The target is an ABM domain-containing protein from Sphingomonadaceae.

Target sequence: MSSAVQLFIELDLIEEKEAEFEAAFREVVDLAEKNQVRLSYDFYRDPSAPTKIYAIEKHEDADSLARHFQVAMPALQKAWACARPVRTLILGDLPGHLKTMMEQNGCIVVPTWLE

Starting nanobody, numbered sequentially along the chain: QVQLVESGGGLVQAGGSLRLSCAASGSTVSLMRIGWYRQAPGKQRDFLAVINLFLRTKYADSVKGRFTISRDNAKNTAYLQMNSLKVEDTAVYYCAAVVFGDVDTLYWGQGTQVTVSS

Co-folded model of the target and the binder:
């Protein structure tokens, strides 16, 4: 089913702020749980470039993504303050208003092609 | 019901500094893409700086290195720190925002006067 939306996120972590980054993401997960937003985050790290962080964030649909941002943005911003964003891809189909909003904020929206 | 109110303008000597504030109500700055603009008499409104939801910033070349945009979510306020001011920076300064979920509306403050004397 093509309703799911995934994010591929590249970040340059500020080394002194790793613990702060982890704490901020615990807060994000807690807020998502409290507000019944179902999502998953998987983080990956290149051992040869340990400040280079890759994340995959999965949502069941575009409405879940929008709700996630509305409930967790302050906590997400605490995490983003610990890193420099390199690239954010949003993979899947977004309604036009959400697509416009994400693009205005520097995301690349890539719709479904092959299912 | 979203409102933006600028403050911190005034008279300052060339080479000096000012910090402008943009206090938001009706929504949280954490859900806003916020920019600063200015308009001198008889001229068009010029873009100065923007900070987006993901904390990325962009600056006009004329102010890069001298001006810094920031936000404070706890105070629901955005700021423009202006250093090394020049007489050419004299203008009315405006903040503006687009709120998450409302891409078709650009909210503007009423403006604050900055006058730089030589």
């Amino acid at each position: 089913m093509s309703s799911a939306v995934q994010l591929f996120i590249e970040l340059d972590l500020i080394e002194e702020k790793e613990a702060e980054f982890e704490a901020a993401f615990r807060e994000v997960v807690d807020l998502a749980e409290k507000n019944q937003v179902r999502l998953s985050y998987d983080f990956y790290r290149d051992p040869s470039a340990p400040t280079k962080i890759y994340a995959i964030e999965k949502h069941e649909d575009a409405d879940s993504l929008a709700r996630h941002f509305q409930v967790a943005m302050p906590a997400l911003q605490k995490a983003w303050a610990c890193a420099r964003p390199v690239r954010t891809l949003i993979l899947g189909d977004l309604p036009g208003h959400l697509k416009t909003m994400m693009e205005q904020n520097g995301c690349i929206v890539v719709p479904t092609w092959l299912e | 019901q979203v409102q933006l109110v600028e403050s911190g303008g005034g008279l300052v000597q060339a080479g000096g500094s000012l910090r402008l504030s943009c206090a938001a109500s009706g929504s949280t700055v954490s859900l806003m893409r916020i920019g600063w603009y200015r308009q001198a008499p008889g001229k068009q409104r010029d873009f100065l700086a923007v900070i987006n939801l993901f904390l990325r910033t962009k600056y006009a070349d004329s102010v890069k290195g001298r001006f810094t945009i920031s936000r404070d979510n706890a105070k629901n306020t955005a700021y423009l720190q202006m250093n090394s001011l020049k007489v050419e920076d004299t203008a009315v300064y405006y903040c503006a925002a687009v709120v998450f979920g409302d891409v078709d509306t650009l909210y503007w403050g009423q403006g604050t006067q900055v006058t730089v004397s030589s």

Every structure and binding effect described here is a computed estimate, presumably a sensible one, and none has been measured.

## Step 1: Arg56→Asn

The nanobody's Arg56, in CDR2, rests against target Pro85. Mutating it to Asn leaves predicted binding about the same, so the starting sequence remains the working design. Asn only grazes target Pro85 and Asn105, suggesting that the arginine's packing contributes little.

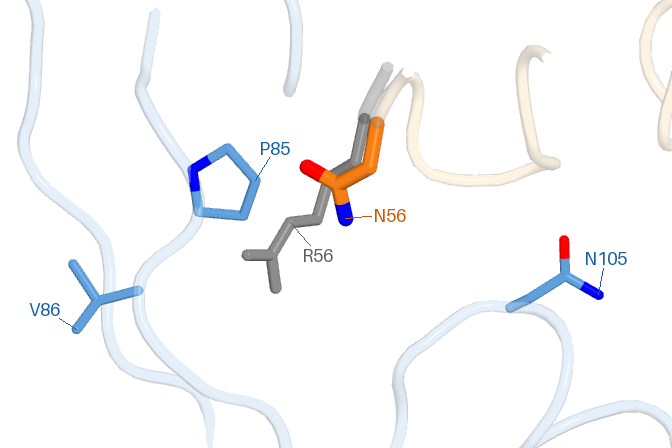
Arg56→Asn near target Pro85 and Asn105, with the old side chain gray, the new one orange and target residues blue. In every panel, a dashed line is a polar contact in that particular model; the description keeps to bonds found in a majority of the models.

## Step 2: Ser30→Leu, Phe54→Tyr, Val99→Trp

Ser30 in CDR1 touches target Pro74 and hydrogen-bonds through its backbone to Gln77. Phe54 sits among target Phe69, Trp80, Asn105 and Cys107, while Val99 in CDR3 skims target Met101. The variant is a far poorer predicted binder and is dropped. It has no reliable modelled pose, so the responsible mutation is unclear.

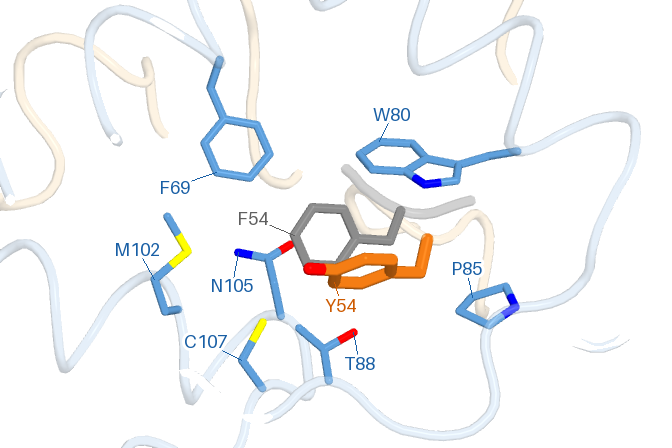
Phe54→Tyr among target Phe69, Trp80, Asn105 and Cys107.

## Step 3: Phe100→Gly, Val103→Ile

In CDR3, Phe100 fills a largely hydrophobic patch of target Ala66, Phe69, Gln70, Leu98, Met101 and Met102. Val103 meets target His97, Thr100 and Met101. These mutations are predicted to diminish binding sharply and are discarded. The variant cannot be placed confidently; losing the ring is the likelier cause, though neither change is tested alone.

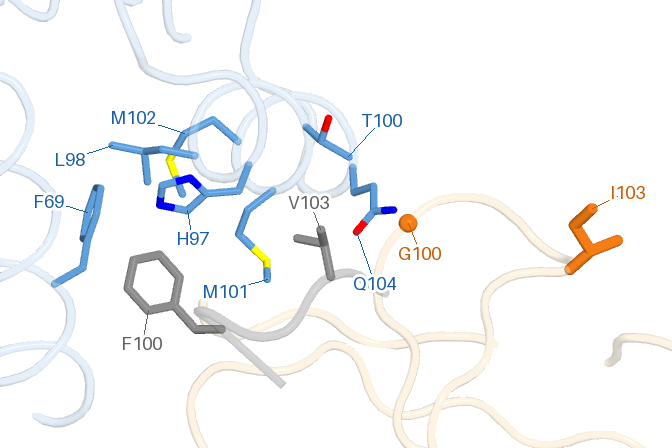
Phe100→Gly and Val103→Ile, overlaid on the earlier design's pose, near target Phe69, His97, Leu98 and Met101.

## Step 4: Leu55→Arg

Leu55 in CDR2 lies against target Gln77, Trp80 and Ala81. Arginine here is expected to hurt binding, so Leu stays. Arg reaches the same residues, but its charged, flexible side chain probably suits this mostly nonpolar helix surface less well.

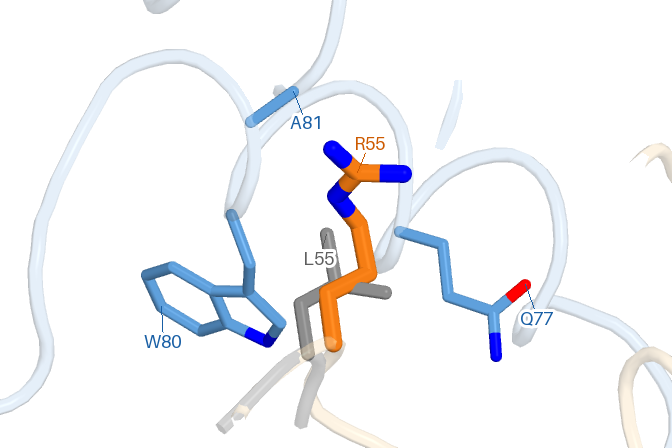
Leu55→Arg beside target Gln77, Trp80 and Ala81.

## Step 5: Met32→Leu, Leu53→Phe, Gly101→Leu

Met32 has no consistent target contact, and Gly101 only brushes target Met101. Leu53 packs against target Met73 and Asn105, its backbone hydrogen-bonding to Gln77 and Asn105. The result is a poorer predicted binder and is set aside. Phe53 trades packing on target Asn105 for Met101, and Leu101 reaches target Ala66 and Gln70. The nanobody's Arg33 loses target Gln104, hinting at a shifted fit that cannot be pinned on one mutation.

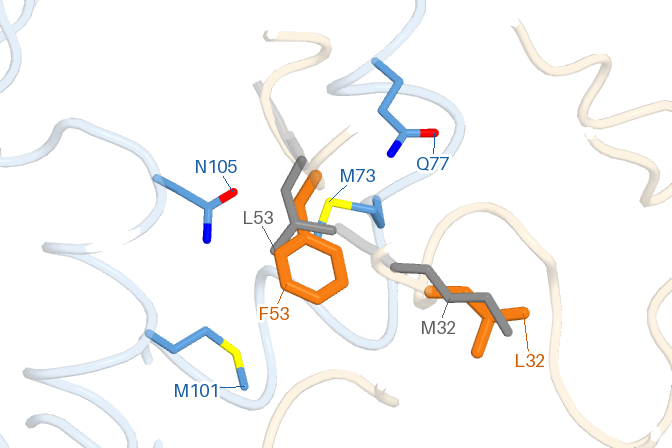
Leu53→Phe and Met32→Leu, with target Met73, Gln77, Met101 and Asn105.

## Step 6: Leu55→Ile, Phe100→Trp

Leu55 leans on the target's Trp80 helix, and Phe100 occupies the patch around target Phe69 and Leu98. Together the mutations are predicted to boost binding, and both enter the working design. Both new side chains keep the old contacts, Trp100 adds a hydrogen bond to target Gln70, and the nanobody's Leu31 now touches Gln70 too. A snugger fit at either position could explain the gain.

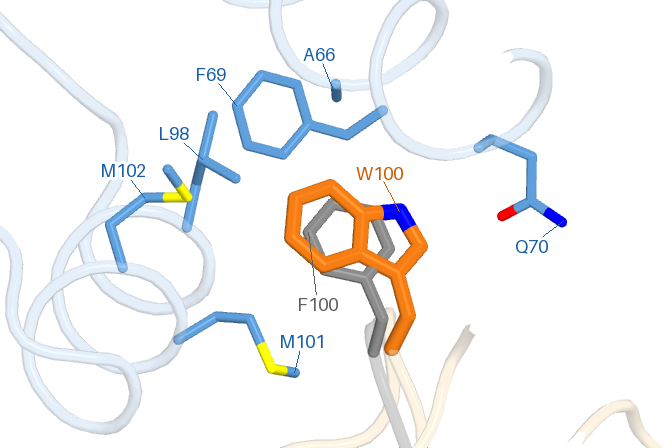
Phe100→Trp among target Phe69, Gln70, Leu98 and Met101.

## Step 7: Arg33→Gln, Phe54→Leu, Asp102→Gln

Arg33 packs against target Gln104 and hydrogen-bonds to its backbone. Phe54 fills the pocket by target Trp80, and Asp102 scarcely meets target Met101. Predicted binding diminishes, so none is kept. Gln33 loses the hydrogen bond, Gln102 makes no lasting contact, and Leu54 gives up target Phe69, Met102 and Cys107. An underfilled pocket is one plausible cause.

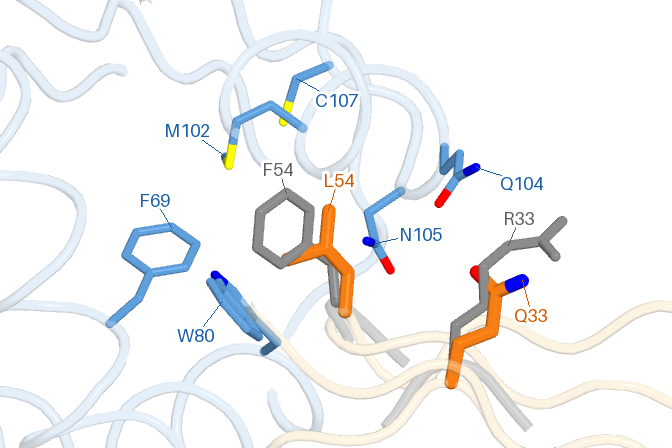
Phe54→Leu and Arg33→Gln near target Phe69, Trp80, Gln104 and Cys107.

## Step 8: Ser30→Leu, Trp100→Thr, Gly101→Ile

Ser30 sits by target Pro74 and Gln77, Trp100 covers the Phe69 patch, and Gly101 lies just at the edge of target Met101. This combination is expected to hurt badly and is rejected. No trustworthy pose emerges. Threonine is probably too small to replace the ring, although Leu30 has now featured in both this loss and that of step 2.

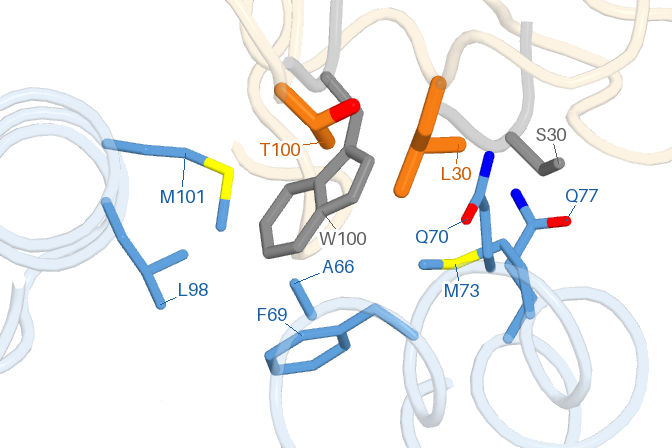
Trp100→Thr and Ser30→Leu, with target Phe69, Gln70, Met73 and Gln77.

## Step 9: Asn52→Ser, Phe54→Met, Ile55→Leu

Asn52 hydrogen-bonds to the backbone of target Asn105, while Phe54 and Ile55 both touch target Trp80. The variant is a much poorer predicted binder, leaving the working design unchanged. Ser52 lacks the hydrogen bond, Met54 misses target Phe69 and Met102, and Leu55 keeps the same partners. As in step 7, a nonaromatic residue at 54 falls short of Phe69, which may matter.

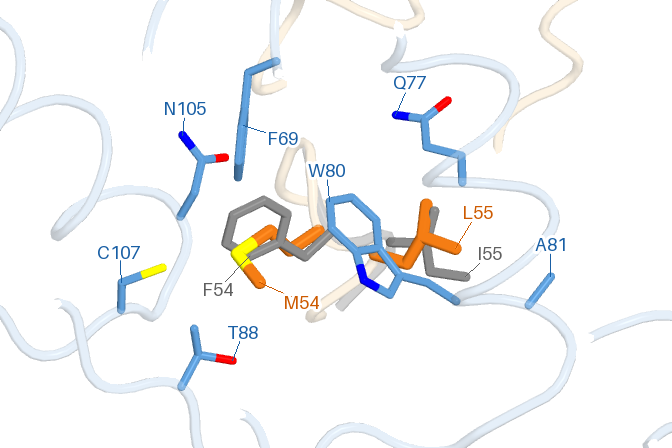
Phe54→Met and Ile55→Leu around target Phe69, Trp80 and Ala81.

## Step 10: Gly101→Leu

Gly101, with no side chain, makes only glancing contact with target Met101. Leucine gives a better predicted binder and is carried forward. It packs against target His97 and Leu98, apparently extending the hydrophobic contact beside Trp100. In step 5, the accompanying mutations or the different background may have masked this benefit.

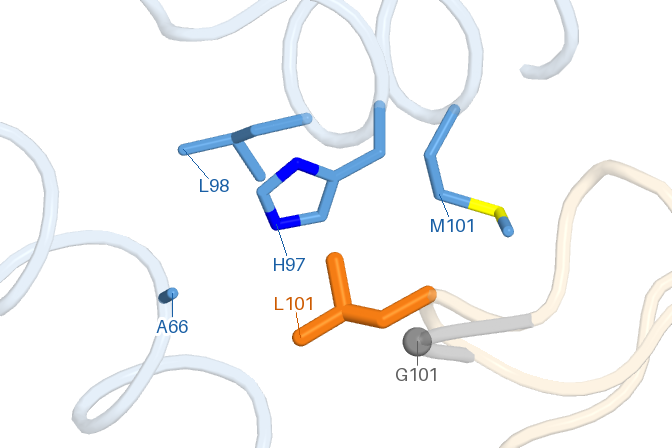
Gly101→Leu beside target Ala66, His97 and Leu98.

## Step 11: Arg56→Gln

Arg56 now hydrogen-bonds to the backbone of target Trp80 as well as touching Pro85. With Gln, predicted binding is essentially unchanged, and Arg stays for now. Gln keeps the Pro85 contact without the hydrogen bond, which therefore seems dispensable.

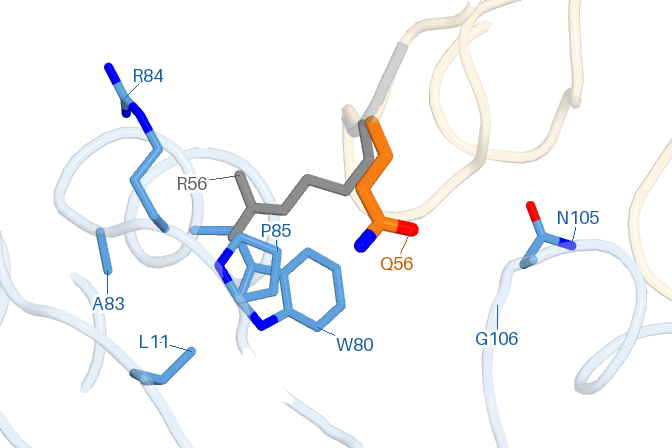
Arg56→Gln near target Trp80 and Pro85.

## Step 12: Arg33→Asn, Arg56→Gln, Trp100→Phe

Arg33 and Arg56 hydrogen-bond to the target backbone at Gln104 and Trp80, and Trp100 to target Gln70. The mutations are expected to help, and all three join the working design. Those bonds disappear, as does the one from Asn52 to target Asn105. Asn33 hardly touches the target, Gln56 retains target Pro85, and Phe100 covers most of its patch. The contacts do not explain the gain.

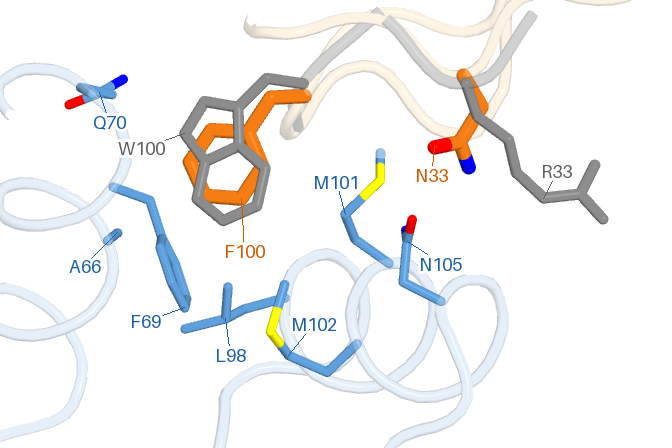
Trp100→Phe and Arg33→Asn, with target Phe69, Gln70, Met101 and Asn105.

## Step 13: Asn33→Tyr, Phe100→Met, Val103→Pro

Asn33 is at the fringe of the interface, Phe100 spans the patch from target Ala66 to Leu98, and Val103 touches target His97, Thr100 and Met101. Predicted binding falls steeply, and the variant is dropped. Met100 retains only target Phe69 and Met101, Pro103 loses Met101, and Tyr33 adds no packing. The thinner hydrophobic contact along CDR3 is a likely cause.

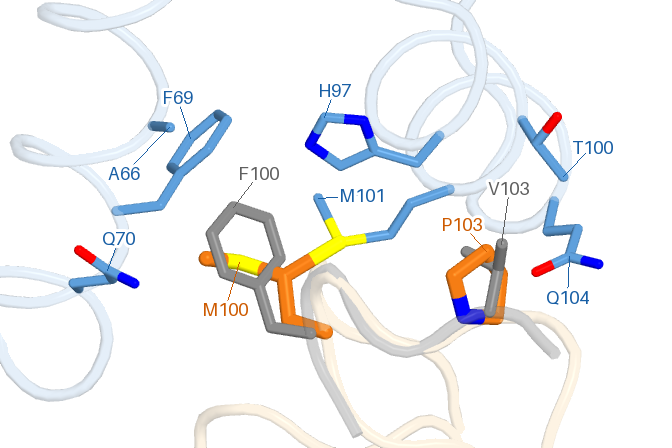
Phe100→Met and Val103→Pro near target Phe69, His97, Thr100 and Met101.

## Step 14: Leu101→Thr

The nanobody's Leu101 nestles against target Ala66, His97 and Leu98. Threonine is predicted to diminish binding, so Leu remains. Thr merely grazes target Gln70 and seems too short and polar to cover leucine's site.

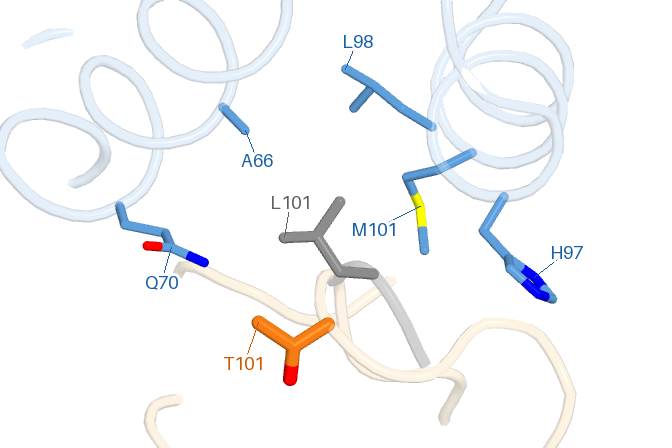
Leu101→Thr near target Ala66, Gln70, His97 and Leu98.

## Step 15: Leu53→Pro

Leu53 packs against target Met73, Met101 and Asn105, with backbone hydrogen bonds to Gln77 and Asn105. Proline makes a far poorer predicted binder and is not kept. It holds only Met73 and the Gln77 bond. Proline has no backbone NH and restricts the loop, which may explain the lost Asn105 bond and why Phe100 slips off target Ala66 and Gln70.

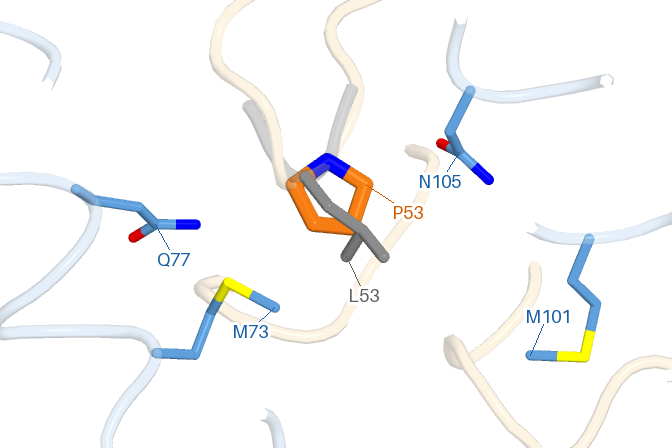
Leu53→Pro among target Met73, Gln77, Met101 and Asn105.

## Step 16: Leu53→Phe, Leu101→Gly

Leu53 lies between target Met73 and Met101, and Leu101 covers target Ala66, His97 and Leu98. The pair is expected to hurt greatly and is discarded. Phe53 keeps its predecessor's contacts and adds target Met102, but Gly101 gives up leucine's packing. That loss probably contributes, as step 10 suggests, and the bulkier Phe53 may also crowd its site.

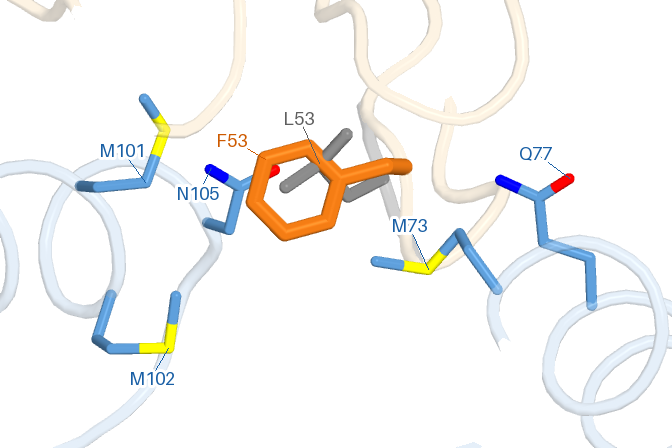
Leu53→Phe among target Met73, Met101, Met102 and Asn105.

## Step 17: Leu53→Gly

Leu53 engages target Met73, Met101 and Asn105 by packing, and Gln77 and Asn105 through its backbone. Glycine is predicted to diminish binding severely, so Leu stays. The backbone hydrogen bonds survive while the packing vanishes, implying that they are not enough without the side chain.

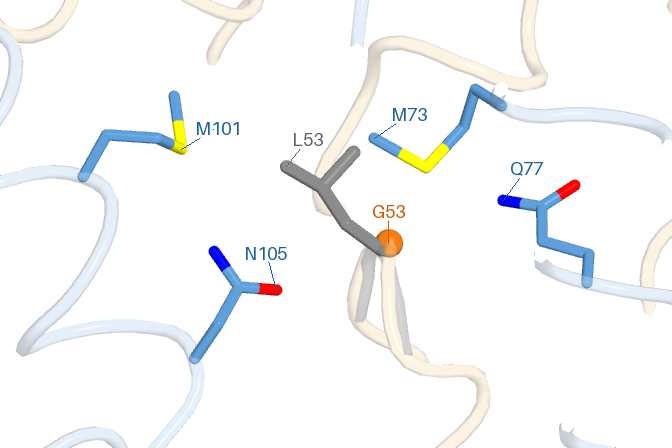
Leu53→Gly with target Met73, Gln77, Met101 and Asn105.

## Step 18: Ile55→Ser

Ile55 rests on target Gln77, Trp80 and Ala81. With serine the nanobody is a poorer predicted binder, and Ile is retained. Ser makes only faint contact with Gln77, presumably leaving the nonpolar surface of Trp80 and Ala81 uncovered.

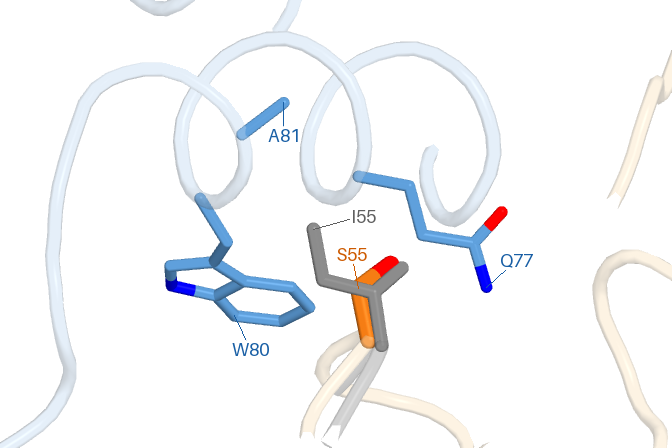
Ile55→Ser beside target Gln77, Trp80 and Ala81.

## Step 19: Ile55→Val, Leu101→Ile

Ile55 covers target Gln77, Trp80 and Ala81, and Leu101 covers target Ala66, His97 and Leu98. These mutations are expected to hurt, and neither is adopted. Val55 keeps only Gln77, and Ile101 just brushes His97. Both are still hydrophobic, so reach and shape appear to matter too.

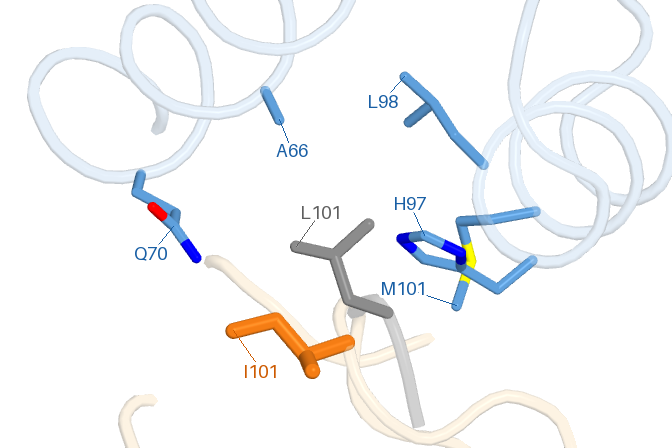
Leu101→Ile near target Ala66, His97 and Leu98.

## The final design

The best design is the one from step 12, a far better predicted binder than the start, with a confidently modelled interface. It carries Arg33→Asn, Leu55→Ile, Arg56→Gln and Gly101→Leu.

Final sequence: QVQLVESGGGLVQAGGSLRLSCAASGSTVSLMNIGWYRQAPGKQRDFLAVINLFIQTKYADSVKGRFTISRDNAKNTAYLQMNSLKVEDTAVYYCAAVVFLDVDTLYWGQGTQVTVSS

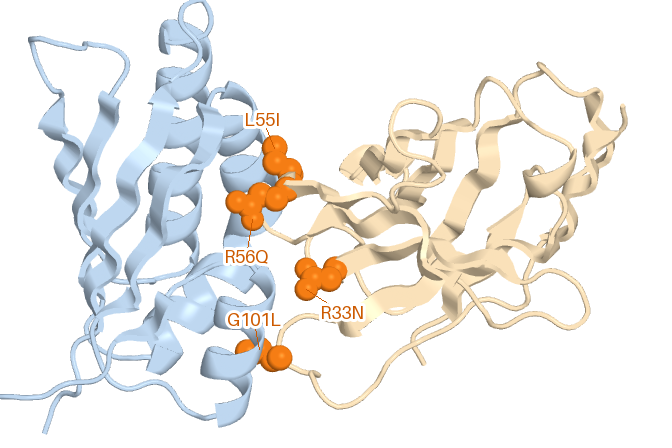
The final complex, with the target pale blue, the nanobody pale orange and the side chains that differ from the start as orange spheres.

## What this target wants

The predictions favor well-fitted hydrophobic side chains against a mostly helical surface. In CDR3, they favor Phe or Trp at nanobody position 100, over target Phe69, Leu98 and Met101, with Leu101 beside it reaching target Ala66, His97 and Leu98. In CDR2, they favor Leu53 between target Met73 and Met101, Phe54 between target Phe69 and Trp80, and Ile55 on target Trp80 and Ala81. The evidence for the rings at 54 and 100, and for Ile over Leu at 55, comes only from combined mutations.

Target Gln77 accepts or donates hydrogen bonds with the backbones of Ser30 and Leu53 and with framework Asn73, while Leu31 and Val103 complete the packing. Nanobody positions 33 and 56 do not appear to need arginine and tolerate neutral polar residues.

The predictions disfavor Gly or Pro at 53, charged or small polar residues at 55, short or β-branched residues at 101, and combinations that remove either aromatic ring.